# Mutating a nanobody against a trigger factor C-terminal domain-containing protein

A lone phenylalanine, set in a loop, stood out in a site that was otherwise largely helical and rich in glutamate. The site belonged to the target, a bacterial trigger factor C-terminal domain-containing protein, and the binder was a 121-residue nanobody (VHH).

Target sequence: MPATPETEAFDRGVRPVLQIVLSEKTQAVLNFRAAPELQARIEELAGKSTEGQLSEAEKAEYAGYVRANKFVAILQRQARELAGSGL

Starting design: QVQLVESGGGVVQPGRSLRLSCAASGFISSNDTMGWYRQAPGKQRELVASISDAYKSIYYADSVKGRFTISRDNSKNTMYLQMNSLKPEDTAVYYCAKWSYQGLIPTDFVWGQGTQVTVSS

A model of the two together, with the target as the first chain:
Amino acid sequence: MPATPETEAFDRGVRPVLQIVLSEKTQAVLNFRAAPELQARIEELAGKSTEGQLSEAEKAEYAGYVRANKFVAILQRQARELAGSGL
Amino acid sequence: QVQLVESGGGVVQPGRSLRLSCAASGFISSNDTMGWYRQAPGKQRELVASISDAYKSIYYADSVKGRFTISRDNSKNTMYLQMNSLKPEDTAVYYCAKWSYQGLIPTDFVWGQGTQVTVSS
């Protein structure tokens, strides 16, 4: 996906901290998969969302998972860069 | 374009079995997940079971564990749901679906038209 100026700036801002945190865990982050029960809950909400059937509480819950997914994507991008740099 | 067509629904007595089929036309990636949802009258659509070859995982809702079995035959491009020990609470329109992932989030849903399952005496 093409990066936005906001995404690029966020990545530059967090990279130094993530390099400290991810030093020995880059491959684990790249291979991350949600536990089966969590993944099934997200699948249920996503399917209901396509049909407009989320309750207000479910909309809030699903928005939380969407936000978490953006964070995981950032972690994985930074982990890939660290792996490519030989760190 | 992928299209999904369900079949195998019907009216049965409690305790009996049905087998639903979902035939796909077009390409299904090994990274795609397939699953069954159901929607009873006056209720919201719910996930019943899903199967992913890429993650080698199968999920069942608690309400159907031990009674339903999901499977996938890639040579026939078809997914199945074997429904045993059916209860009146299983009465619903059953939809097959296919999706992929962006990280944690399922995307690019394709839905079938639905097949009615009615369990009543």

All structures and binding outcomes here were computed, and however plausible, none was measured. Residues are numbered sequentially along each chain, not by an antibody scheme. Each mutant was made from the running best and compared with it. At first that was the starting design, which could not be placed on the target with confidence.

## Y55G

Y55G, in the binder's CDR2, left predicted affinity about unchanged. The glycine made no consistent contact with the target, and the original tyrosine's role was unknown. The starting design remained the running best.

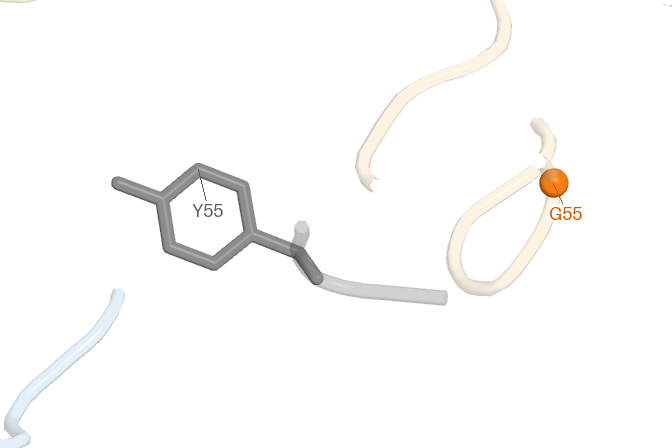
Y55G, with the old binder laid onto the new pose, the old side chain gray and the new residue orange; target residues, blue in other close-ups, are too distant to be drawn. These views use one predicted model apiece and draw its polar contacts as dashes; the text goes by what most predictions agree on, which may be fewer bonds.

## I105D

Judged against the running best, the I105D mutant's modelled hold on the target was looser. Neither design had a reliable pose, so no contact could explain the loss. Trading a hydrophobic CDR3 side chain for a charge that is costly to bury may have hurt, and the mutation was dropped.

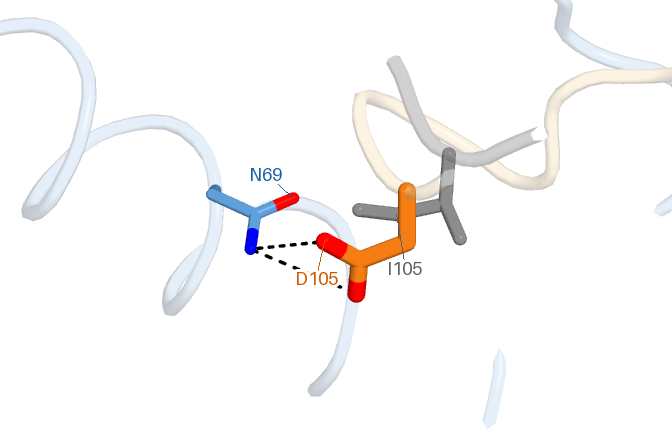
I105D beside target N69, with the old binder laid onto the new pose.

## L104S and P106E

Between the L104S and P106E mutant and the running best, predicted binding favored the running best. The pose remained uncertain. Together the mutations made CDR3 more polar and probably more flexible, but their effects could not be separated.

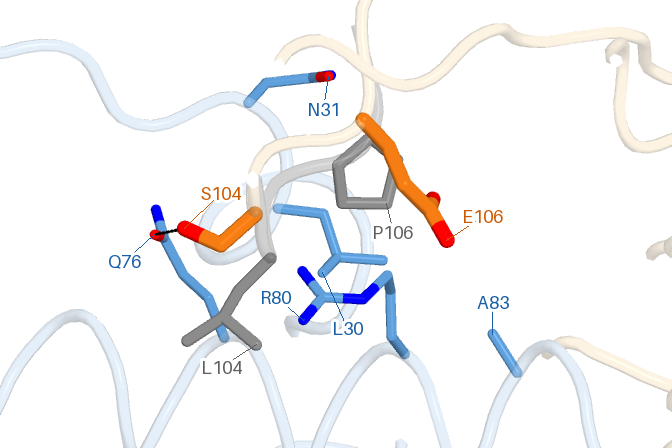
L104S and P106E with target L30, N31, Q76, R80 and A83, the old binder overlaid on the new pose.

## Y55D

Y55D kept computed affinity about where it was, and the binder still lacked a dependable placement. With both glycine and aspartate tolerated, this CDR2 position seemed to matter little in the starting design, which stayed the running best.

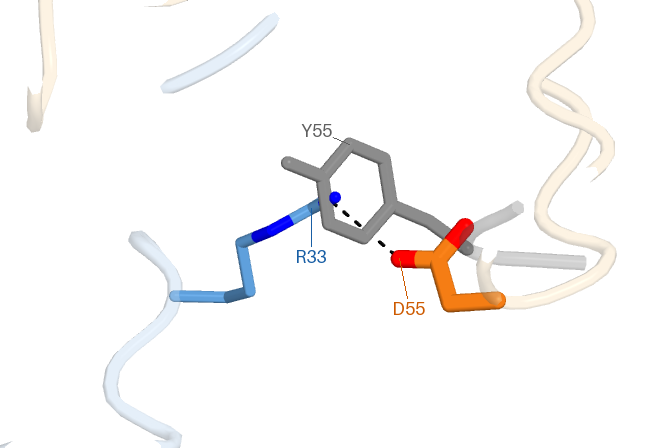
Y55D beside target R33.

## Y59V and F109H

With Y59V and F109H, the predicted hold was looser than the running best's. The mutations removed an aromatic ring from CDR2 and put a smaller, more polar one in CDR3. Lost hydrophobic surface was a possible cause, though there was no trustworthy pose to check. Neither was kept.

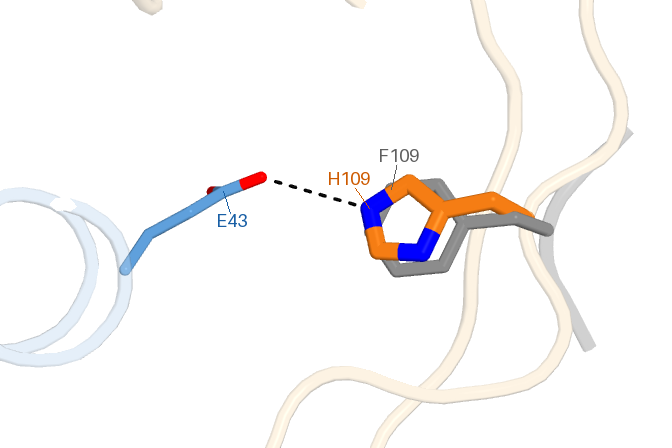
F109H near target E43, with the old binder laid onto the new pose.

## Y55G and L104K

Y55G with L104K lost to the running best in modelled binding, again without a settled pose. Since Y55G alone had been neutral, the likelier cause was the charged lysine replacing leucine in CDR3. Both mutants that made binder position 104 polar had now fared worse.

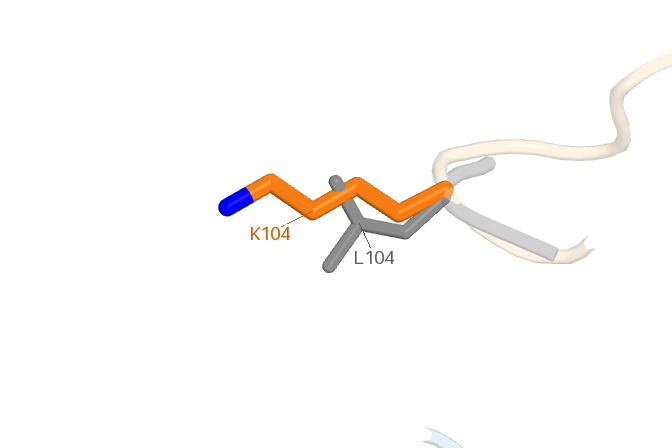
L104K, with the old binder laid onto the new pose and no target residue near enough to draw.

## W99Y and Y101L

W99Y and Y101L together raised predicted affinity greatly. The binder now took a defined pose, in which Y99 of CDR3 lay against target E43 and hydrogen-bonded to it, while binder L101 rested on target Q39.

A tyrosine hydroxyl is a good donor to a carboxylate, and the two smaller side chains may also have let the loop fit against the helix. Neither mutation was tested alone, so the credit belonged to the pair. This mutant became the running best.

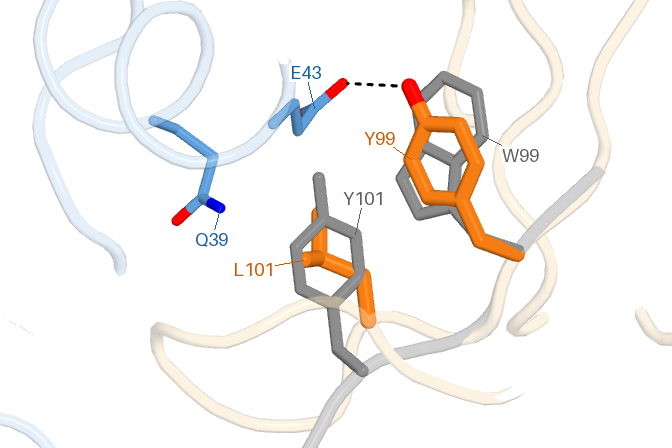
W99Y and Y101L with target Q39 and E43.

## Y99H and G103Y

Judged against the new running best, the mutant with Y99H and G103Y had a looser computed hold. Binder G103 had only grazed target Q39 and N69, whereas Y103 packed against target F32 and V72, and the backbone of binder Q102 gained a hydrogen bond to target N69.

However, H99 touched target E43 without the tyrosine's hydrogen bond, and binder Y37 lost contact with target G47. The losses apparently outweighed the new packing, and both mutations were discarded.

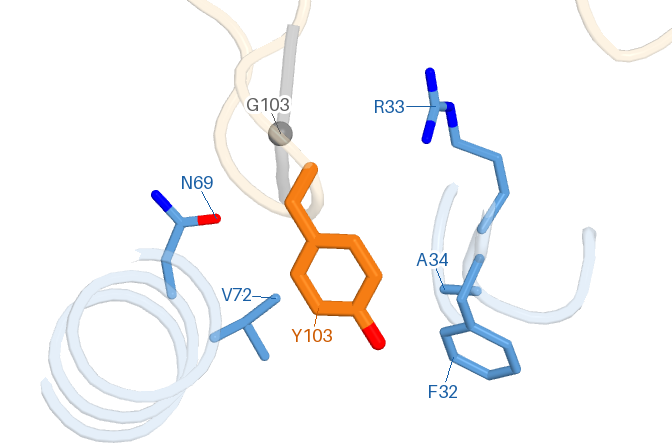
G103Y among target F32, R33, A34, N69 and V72.

## S50D

S50D against the running best gave a large predicted advantage to the running best. Binder S50, in CDR2, had hydrogen-bonded to target E43, and with aspartate there the complex could no longer be modelled confidently. Repulsion between two neighboring carboxylates was the likely reason.

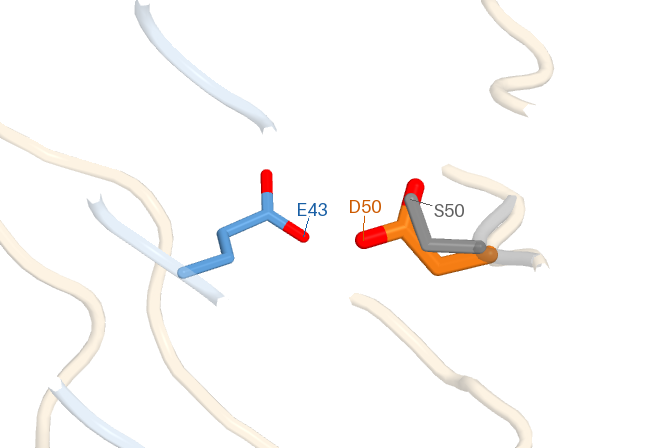
S50D beside target E43, with the mutant laid onto the earlier design's pose.

## S52K

S52K raised predicted affinity. The CDR2 serine had made no lasting target contact, but the longer, positively charged lysine reached target E43 and formed a salt bridge. Binder S50 lost its hydrogen bond to the same glutamate, so the charge pair appeared to be worth more than the bond it replaced. The mutant became the running best.

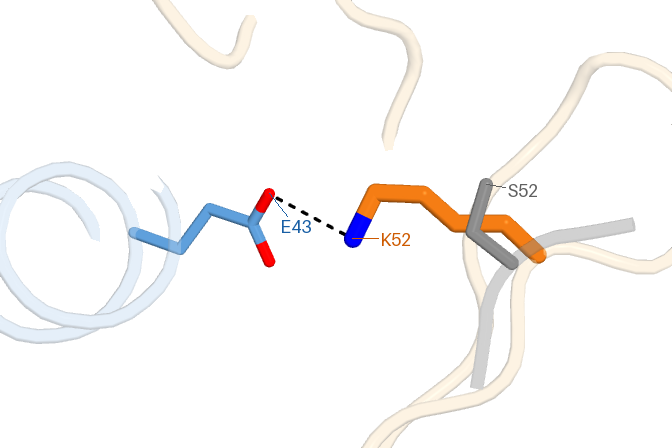
S52K beside target E43.

## L104F and F109M

With L104F and F109M, the modelled hold was far looser than the running best's. In CDR3, L104 had touched target F32, I42 and N69. F104 spread over target F32, A34, A68, N69 and V72, keeping a backbone hydrogen bond to N69 but losing one to target Q39.

Binder F109 had covered target A46, G47 and T50, while M109 found no stable partner. The salt bridge from binder K52 to target E43 also disappeared, as did the hydrogen bond from binder Q39 to target Q53. Losing the ring at 109 may have unseated the binder, and the pair was rejected.

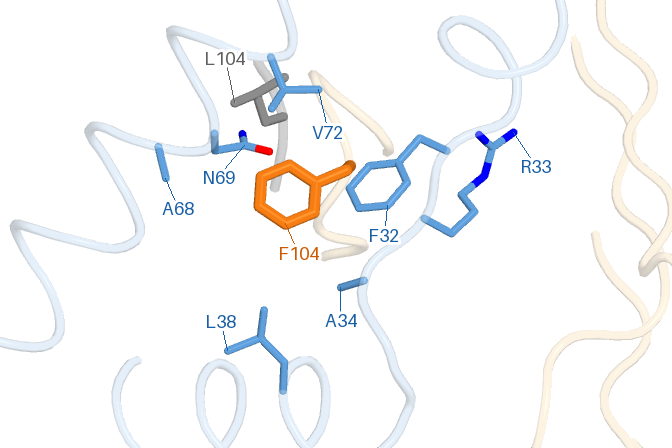
L104F with target F32, R33, A34, L38, A68, N69 and V72, the old binder overlaid on the new pose.

## K52R and F109N

K52R with F109N fell far behind the running best in predicted binding and was dropped. No reliable pose remained, where binder K52 had paired with target E43 and binder F109 had lain on target A46, G47 and T50. Arginine preserved the positive charge, so suspicion fell more on the small, polar asparagine, although neither mutation was isolated.

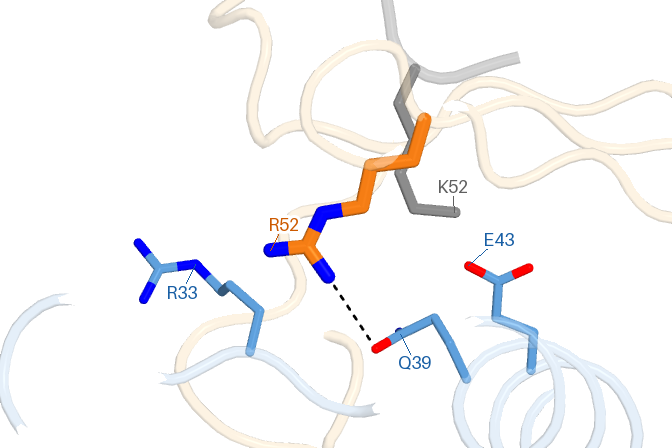
K52R with target R33, Q39 and E43.

## S100V and L104F

S100V and L104F together increased computed affinity. Binder position 100 made no persistent target contact as either serine or valine. F104 kept the leucine's contacts with target F32, I42 and N69, added A34, A68 and V72, and this time preserved the backbone hydrogen bonds to both target Q39 and N69. Binder I105 lost its contact with target Y62.

Fuller coverage of this mostly hydrophobic patch was a plausible explanation, though the valine may have helped by shaping CDR3. The result also pointed to F109M as the trouble in the earlier L104F mutant. Both S100V and L104F were carried into the running best.

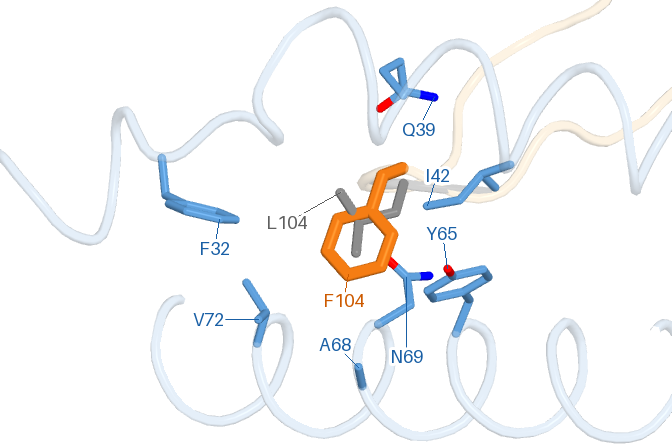
L104F among target F32, Q39, I42, Y65, A68, N69 and V72.

## Q102L and F109Y

Compared with the running best, the mutant with Q102L and F109Y was predicted to hold far more loosely. The local contacts did not explain this. Binder residue 102 kept its backbone hydrogen bond to target N69, and Y109 still covered target A46, G47 and T50 while adding a hydrogen bond to the E43 backbone.

The losses were in the binder's framework, where Q39 and the R45 backbone no longer hydrogen-bonded to target Q53, nor the L47 backbone to target E44. Accommodating the hydroxyl may have shifted the binder, but Q102L could not be cleared. Neither was kept.

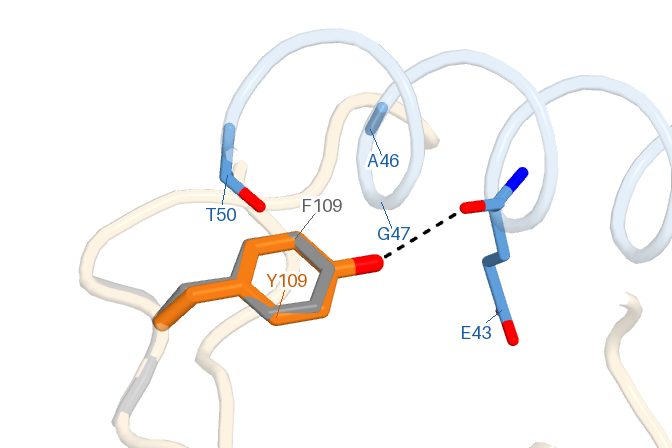
F109Y with target E43, A46, G47 and T50.

## P106L

Between P106L and the running best, the modelled advantage went to the running best. The CDR3 proline had sat against target E43 and A46, and leucine added I42. Binder Y37, L47 and S50 also gained contacts with target E43, and a close approach of like charges, binder E46 and target E44, was relieved.

Yet the hydrogen bonds from binder Q39 to target Q53 and from the binder's L47 backbone to target E44 were lost. Those bonds, or proline's rigidity, may have mattered more than the gains.

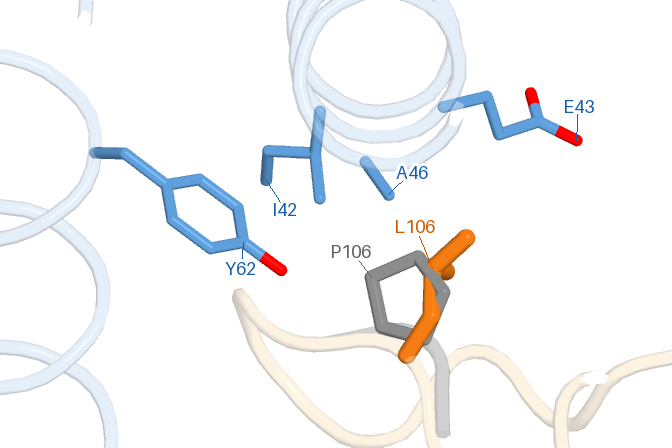
P106L with target I42, E43, A46 and Y62.

## A54G

A54G lowered predicted affinity and was not kept. Neither residue at this CDR2 position touched the target consistently, so the contacts offered no explanation. Glycine may have loosened the loop that carried binder K52.

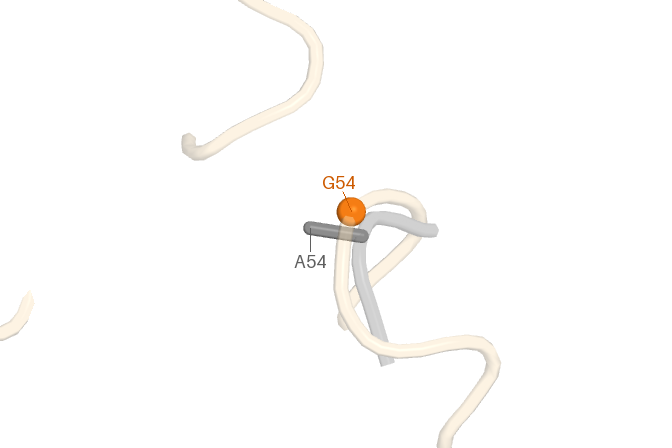
A54G, with no target residue close enough to be drawn.

## K52N and Y55E

With K52N and Y55E, the computed hold was far looser than the running best's. Binder K52 had formed the salt bridge to target E43, and binder Y55 had leaned on target R33, but the mutant had no credible pose. Removing a positive charge and adding a negative one probably made CDR2 a poor match for this acidic site. Both were discarded.

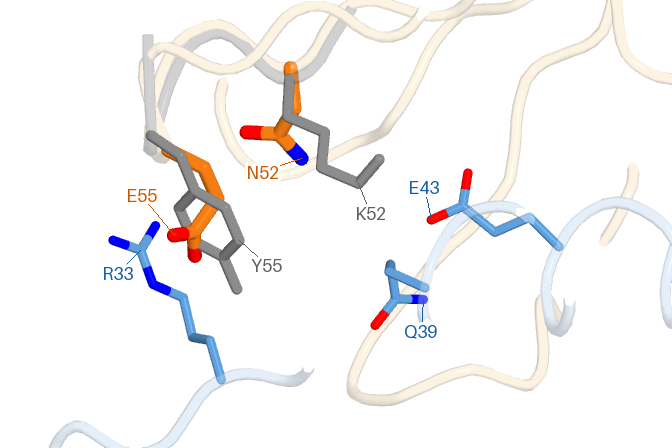
K52N and Y55E with target R33, Q39 and E43, the mutant laid onto the earlier design's pose.

## P106G

P106G lost to the running best by a wide margin in predicted binding. Where proline had rested on target E43 and A46, glycine offered no side chain, and the binder's placement became uncertain. Since both a larger and a smaller residue did worse, proline's restraint on the CDR3 backbone probably counted alongside its packing.

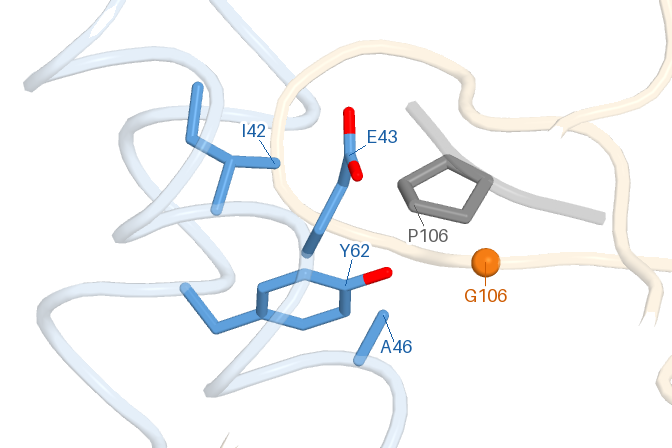
P106G with target I42, E43, A46 and Y62, the mutant laid onto the earlier design's pose.

## The best design and what the predictions favored

The best design overall carried S52K, W99Y, S100V, Y101L and L104F. It was predicted to bind far better than the starting design, with moderate confidence in its modelled interface.

Final design: QVQLVESGGGVVQPGRSLRLSCAASGFISSNDTMGWYRQAPGKQRELVASIKDAYKSIYYADSVKGRFTISRDNSKNTMYLQMNSLKPEDTAVYYCAKYVLQGFIPTDFVWGQGTQVTVSS

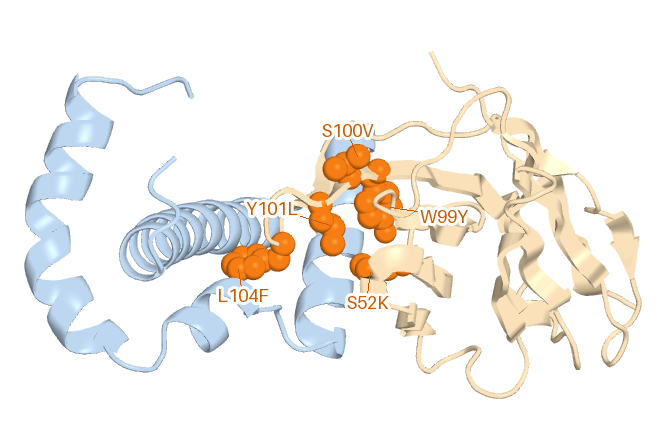
The whole final complex, with the target pale blue, the binder pale orange and the side chains that differ from the start as orange spheres.

The predictions favored a binder that surrounded target E43 with complementary partners: lysine at 52 for a salt bridge, tyrosine at 99 for a hydrogen bond, and L101 and P106 for packing. They also favored a large hydrophobic residue at binder position 104, phenylalanine in the best design, on the patch formed by target F32, A34, I42, A68 and V72. Beside it, binder I105 covered target Y65, V66 and N69, while the CDR3 backbone hydrogen-bonded to target Q39 and N69.

At binder position 109, phenylalanine appeared to suit the flat surface left by target A46, G47 and T50. Every mutant that replaced it fared worse, although each carried a second mutation. The binder's framework extended the interface, with Y37 and W111 on target G47, R45 in a salt bridge with target E51, Q39 and Q44 bonded to target Q53, and L47 against target A40 and E44.

The predictions argued against acidic residues near target E43, polar replacements at binder positions 104 to 106, glycine at 54 and any of the tested substitutes for P106. They favored extra packing only where the existing hold on target E43 and the framework's hydrogen bonds stayed intact.